Q: The target is an ArnR1-like winged helix-turn-helix protein from Candidatus Bathyarchaeota: MSFNRKRDRIQIIADILRTCRSPQTQTYIRRQTCISYAVLQTCIVQLLLRQWLEETEADCGQKKLAITPKGTVFLEKSLELQKLAGIKSTRDPKLLSDLRR

The starting binder is a nanobody, numbered sequentially along its chain: QVQLVESGGGLVQAGGSLRLSCAASGRGINILAAGWFRQAPGKEREFVAVVLWNNGDTDYAHSVKGRFTISRDNAKNTVYLQMNSLKPEDTAVYYCAVLIKRRGRGSKTYWGQGTQVTVSS

Co-folded model of the target and the binder:
């Protein structure tokens, strides 16, 4: 359903990476994560530089993005922190993650 | 096609400062982002900082936040890393990385050859 609260950058990154566990177009990622085009572009660029995402072969002239092994490590640690903190799969693991470090 | 020239590394005492530069050269370069990574002996290469070319937004590794500043000069296709309050733990080879838009919707990351930064106590 729609997201009612503002996500921090870490949560947005985790949502993008989770969506990209299989190769996805930017349009699909935007729909699934419910973020603006501008936010998505900024995040994608950072994730490509960090090697957490990679570009794959295009379908119908559009490139797809997929999580890398390095991105998977980050995503799994983020999900593990949510579980240890007792947080349901909500849109606010950033605050608890920062406080639990 | 795209060449990266890094400079500014060296030996400095703890508490000191260094400024790294990385200039991208080539015809018709369209930079989307640039960043710095580092690799200490025996460790994996790690992220240090990134700057987005279109709006100047930045992000930093926790270990360097508040001490390092990434910036860019759009006209010179150059990214900088100002490193202040250096610690021995900052000793590493520093690599610039530049994300360049290719024809169509794709992009490619180019890496510099690295520059040594050594911080003595």
């Amino acid at each position: 359903m729609s997201f009612n609260r503002k996500r921090d950058r870490i949560q947005i990154i985790a949502d993008i990476l989770r969506t990209c566990r299989s190769p996805q177009t930017q349009t699909y990622i935007r729909r699934q994560t419910c973020i603006s085009y501008a936010v998505l572009q900024t995040c994608i660029v950072q994730l490509l530089l960090r090697q957490w995402l990679e570009e794959t072969e295009a379908d119908c002239g559009q490139k797809k993005l997929a999580i890398t092994p390095k991105g998977t490590v980050f995503l799994e640690k983020s999900l593990e922190l949510q579980k240890l903190a007792g947080i349901k799969s909500t849109r606010d693991p950033k605050l608890l993650s920062d406080l639990r470090r | 096609q795209v060449q990266l020239v890094e400079s500014g590394g060296g030996l400095v005492q703890a508490g000191g400062s260094l400024r790294l530069s990385c200039a991208a050269s080539g015809r018709g370069i369209n930079i989307l982002a640039a960043g710095w990574f580092r690799q200490a002996p025996g460790k994996e290469r790690e992220f240090v900082a990134v700057v987005l070319w279109n709006n100047g937004d930045t992000d930093y590794a926790h270990s360097v936040k508040g001490r390092f500043t990434i910036s860019r000069d759009n006209a010179k296709n150059t990214v900088y890393l100002q490193m202040n309050s250096l610690k021995p733990e900052d000793t590493a080879v520093y690599y610039c990385a530049v994300l360049i838009k290719r024809r169509g919707r794709g992009s490619k990351t180019y890496w510099g050859q690295g520059t040594q930064v050594t911080v003595s106590s």

Where do they meet?

A: Mainly along the target helix carrying T42, V45, Q46, L48, L49 and R50, and at its strand residue E55. The nanobody uses its CDR loops and framework residues F37 and F47. Nothing here has been made or tested; structures and outcomes alike are computed. Each variant is compared with the incumbent, the best design so far.

Q: Would you expect L52Q with T109L to loosen the binder's hold?

A: Yes, the predicted hold loosens sharply. In the incumbent, L52 in CDR2 rests against target T42 and V45, and T109 in CDR3 against target L49. The variant has no reliable pose, so its contacts cannot explain the loss.

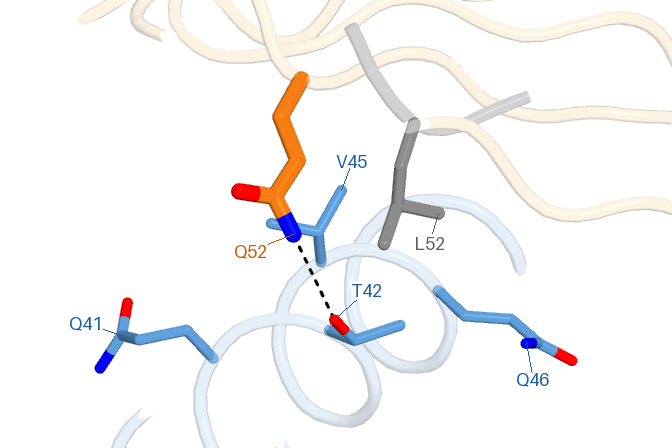
L52Q near target T42 and V45, with the old side chain gray, the new one orange and target residues blue. In every panel, a dashed line is a polar contact in that particular model; some don't hold up in repeat predictions, and the text doesn't count them.

Q: How does L32Y change binding?

A: It boosts predicted binding and becomes the incumbent. L32 in CDR1 has no consistent contact, whereas tyrosine reaches target V45, plausibly covering that hydrophobic side chain with its ring. Binder R105 also gains a backbone hydrogen bond to target K63, while binder V50 leaves target Q46.

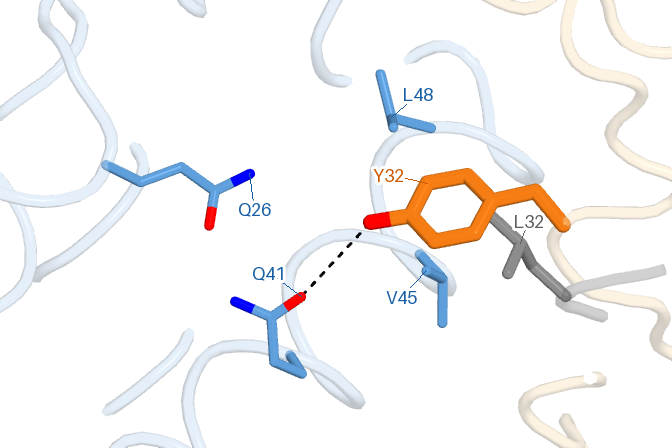
L32Y beside target Q41, V45 and L48.

Q: How does R105E alter the interaction?

A: The modelled interaction is essentially unaltered, so the incumbent stays. This CDR3 position gives up its bond to target K63 and only grazes target E57, while binder L99 loses packing against target V45 and L49. The K63 bond appears dispensable.

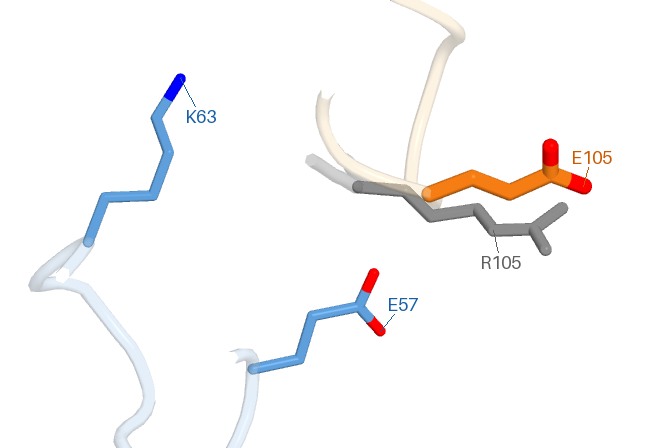
R105E with target E57 and K63.

Q: Which direction does affinity move with Y32P?

A: Downward, by prediction, so tyrosine stays. Proline loses the contact with target V45 and may also constrain the loop. The bond to target K63 goes too, and binder K101 comes near that like-charged lysine.

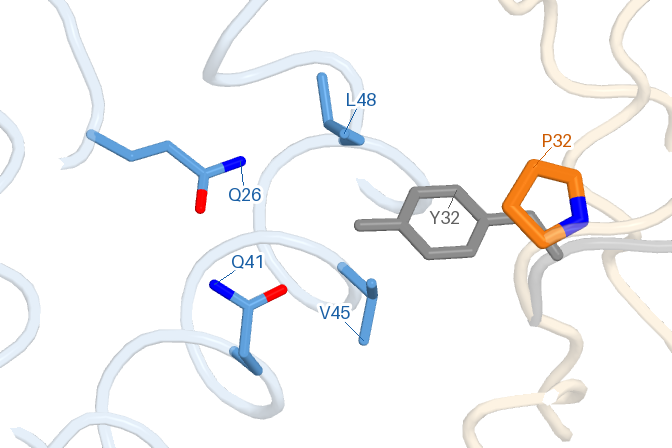
Y32P near target Q41, V45 and L48.

Q: Does L52M with S107P favor binding or disfavor it?

A: It strongly disfavors predicted binding and is dropped. The pose shifts, and of leucine's contacts with target Q41, T42 and V45, methionine keeps only V45. S107 in CDR3 hydrogen-bonds to target E55 through backbone and side chain; proline, lacking both amide hydrogen and hydroxyl, cannot. Binder D59 also switches its salt bridge from target R9 to R50. Either substitution could be responsible.

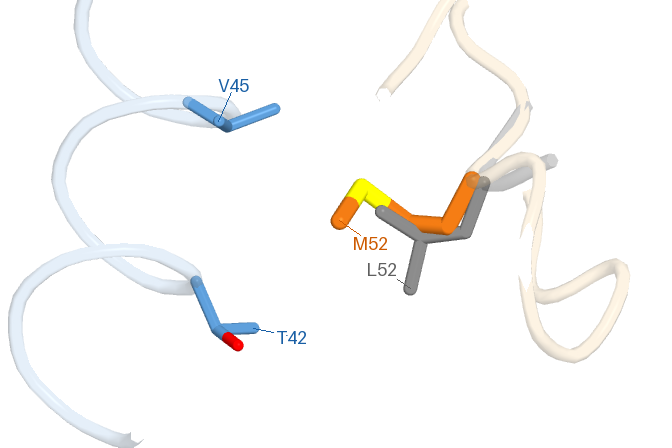
L52M near target T42 and V45, with the old binder laid onto the new pose.

Q: Would you expect Y32F with L52I to loosen the hold?

A: No, the predicted hold is about the same, and the incumbent remains. Phenylalanine still lies against target V45, and isoleucine against target Q41, T42 and V45. The tyrosine hydroxyl and leucine's exact shape seem unnecessary here.

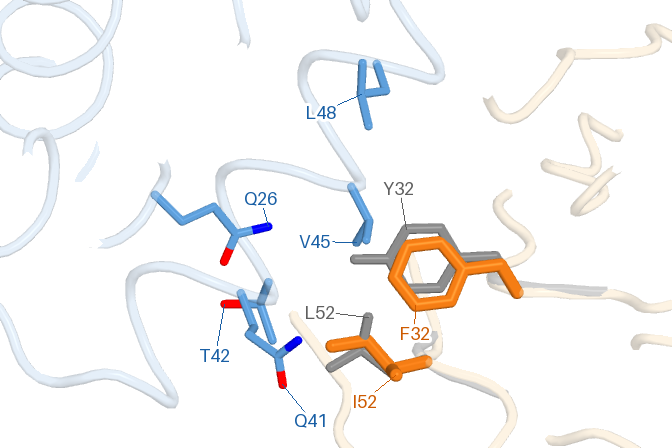
Y32F and L52I with target Q41, T42 and V45.

Q: What does Y32G with D59S do to binding?

A: It leaves predicted binding roughly as is, and neither is kept. Glycine hardly reaches target V45, and serine loses the salt bridge to target R9 and packing on T42 that D59 supplies from CDR2. The pose shifts, however, bringing binder V50 and L52 against target Q46. That may compensate, so neither ring nor salt bridge is indispensable in every pose.

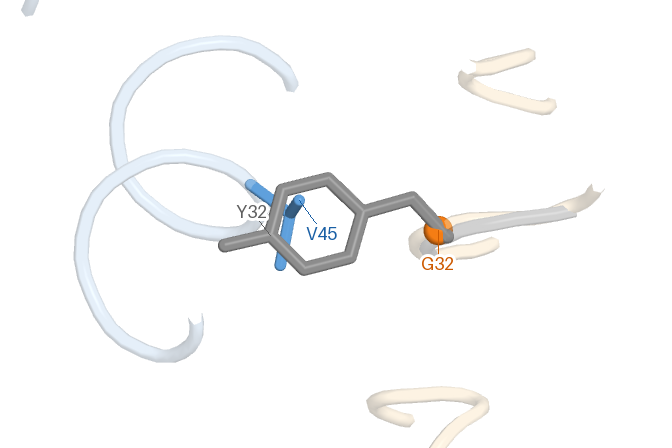
Y32G near target V45, with the old binder laid onto the new pose.

Q: How does G104Y with T109R alter the interaction?

A: The modelled interaction is enhanced, making this the incumbent. T109 hydrogen-bonds to the target's L48 backbone and rests on L49. The longer arginine keeps that packing, bonds to the L49 backbone instead, and adds packing and a hydrogen bond with target Q51. Position 104 in CDR3 has no stable contact before or after, so arginine is the likelier contributor, though it is not isolated.

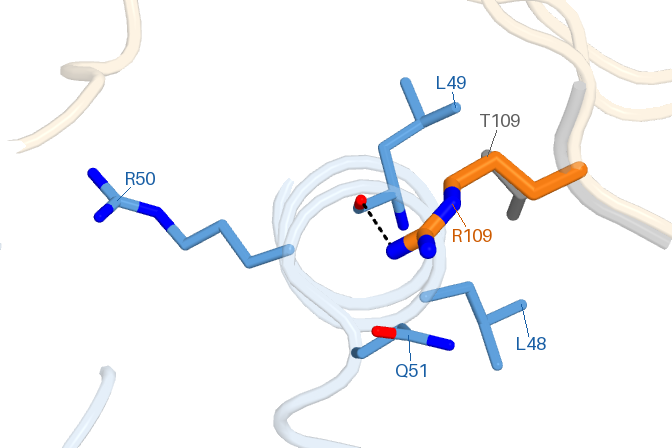
T109R with target L48, L49, R50 and Q51.

Q: Which way does affinity move with R105D and R109T?

A: Predicted affinity moves downward, so both arginines stay. Aspartate loses only a glancing contact with target K63. Threonine returns to the target's L48 backbone and gives up Q51. Since an acid at 105 was tolerated earlier, losing R109 is the more plausible cause.

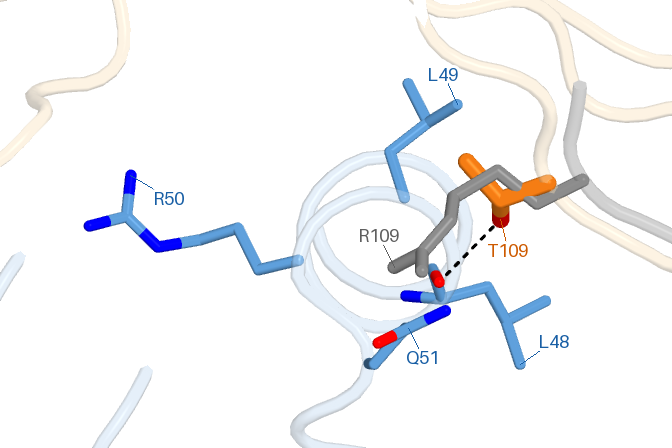
R109T with target L48, L49, R50 and Q51.

Q: Does D59N with S107N favor binding?

A: It heavily disfavors it in the prediction and is discarded. N59 replaces the salt bridge with hydrogen bonds to target R9 and T42, while N107 keeps the bonds to target E55 and adds packing. Lost charge or extra bulk may matter, but the contacts do not explain so large a fall.

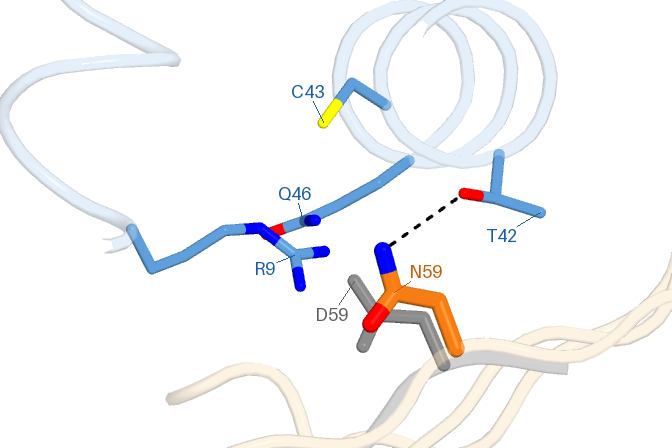
D59N with target R9, T42 and Q46.

Q: Would you expect D59K with A97L to loosen the hold?

A: Yes, the predicted hold is far looser, and the incumbent stands. No dependable pose emerges. Lysine would put a positive charge near target R9, and leucine adds bulk at the base of CDR3, where alanine just brushes target L49. Repulsion and crowding are both possible.

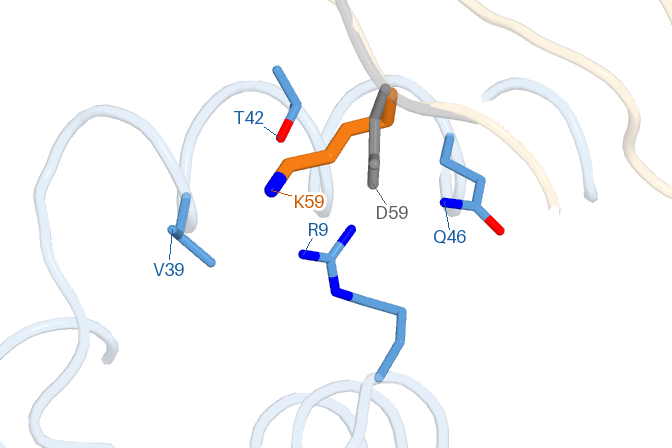
D59K near target R9 and T42, with the variant laid onto the earlier design's pose.

Q: How does Y32R with S107T change binding?

A: It severely erodes predicted binding, so neither is kept. Arginine retains contact with target V45 and adds a hydrogen bond to Q41, but threonine loses serine's bonds to target E55. Its branch may fit poorly there, although binder V50 and L52 also rearrange their contacts and the arginine could share the blame.

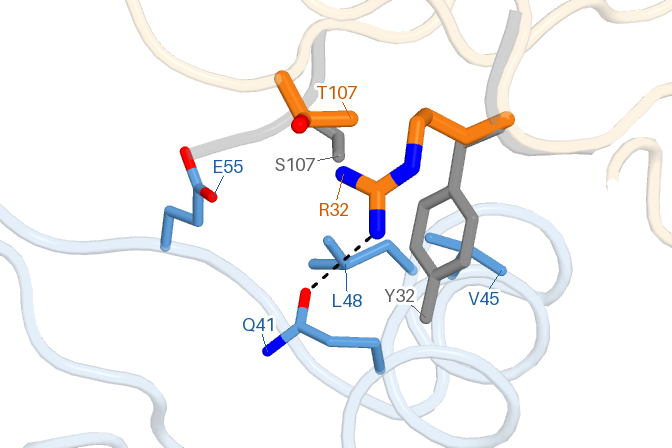
Y32R and S107T with target Q41, V45 and E55, the old binder laid onto the new pose.

Q: How does L52V alter the interaction?

A: The modelled interaction is diminished, and the incumbent stays. The shorter valine keeps target T42 and V45 but trades Q41 for Q46. Binder V50 slips off target V45, D59 off T42, and R109 loses its hydrogen bond to Q51, suggesting that the change unsettles the wider interface.

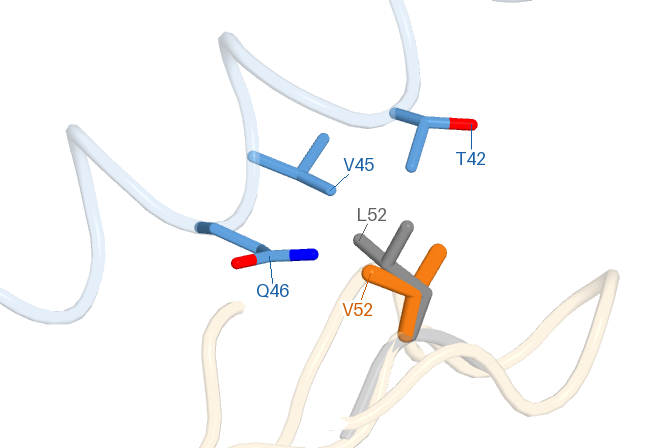
L52V with target T42, V45 and Q46, the old binder laid onto the new pose.

Q: Where does affinity go with D59M and L99V?

A: Steeply downward, by prediction, and the pair is dropped. Methionine cannot form a salt bridge with target R9, and valine shortens a CDR3 leucine that spans target V45, L48 and L49. With no trustworthy pose, these remain possible explanations only.

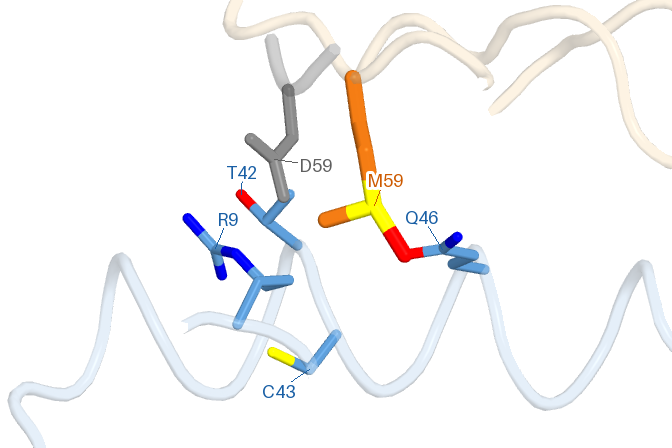
D59M near target R9, T42 and Q46.

Q: Does L52V with D57H favor binding or disfavor it?

A: It favors predicted binding and becomes the incumbent. D57 in CDR2 only skims target A38 and T42, whereas histidine settles against A38, and V52 now keeps target Q41, T42 and V45. Since L52V alone does worse, histidine makes the difference in this setting, perhaps because its ring suits a small nonpolar surface better than a carboxylate does.

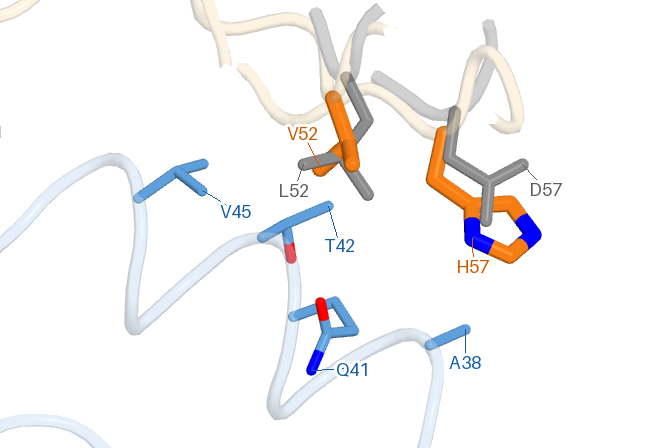
L52V and D57H with target A38, Q41, T42 and V45.

Q: Would you expect G35L with A97F to loosen the hold?

A: Yes, the predicted hold loosens greatly, so the incumbent remains. G35 in CDR1 and A97 both lie at the edge of contact with target L49. Large side chains may overfill that space, but the variant yields no clear pose to check.

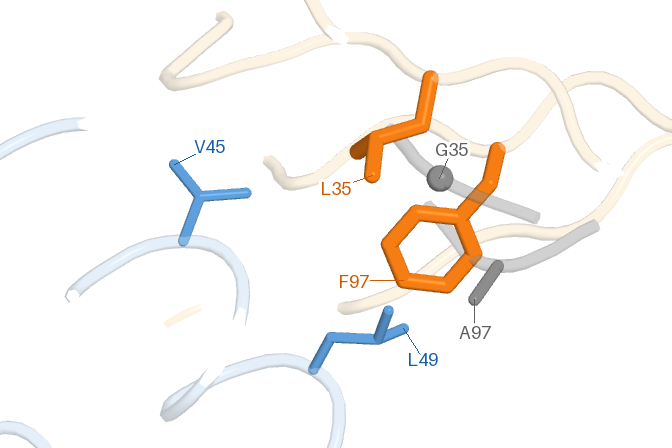
G35L and A97F near target V45 and L49.

Q: What does V98D do to binding?

A: It leaves predicted binding about as is and is not kept. Valine and aspartate at this CDR3 position both scarcely contact target L49, which probably explains why the new charge matters little.

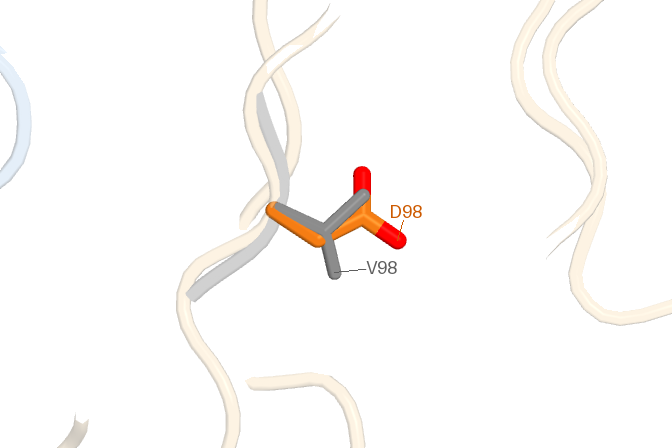
V98D, with the old binder laid onto the new pose and no target residue close enough to be drawn.

Q: Which design is best overall?

A: The one carrying L32Y, L52V, D57H, G104Y and T109R, predicted to bind far better than the start, with a confidently modelled interface: QVQLVESGGGLVQAGGSLRLSCAASGRGINIYAAGWFRQAPGKEREFVAVVVWNNGHTDYAHSVKGRFTISRDNAKNTVYLQMNSLKPEDTAVYYCAVLIKRRYRGSKRYWGQGTQVTVSS

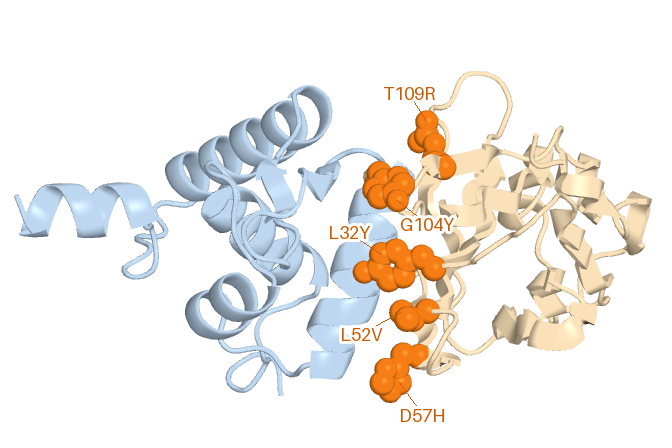
The final complex, with the target pale blue, the binder pale orange and side chains that differ from the start as orange spheres.

Q: What does this target want from a binder?

A: The predictions favor nonpolar cover for its central helix. Binder Y32, A33, V50 and V52 surround target V45, L99 meets L48, and F37 and F47 lie against the stretch from Q46 to R50. An aromatic ring suits position 32, and leucine or isoleucine suits 52, with valine favored only alongside H57, which rests on target A38.

Around that core, they favor polar partners: aspartate at binder 59 for target R9, serine at 107 for target E55, and arginine at 109 for the target's L49 backbone and Q51. Binder positions 98 and 105 can tolerate an acid.

They disfavor proline at 32. On the evidence of paired substitutions only, they also argue against replacing S107, shortening L99, enlarging G35 or A97, and placing glutamine or methionine at 52, or lysine, methionine or asparagine at 59.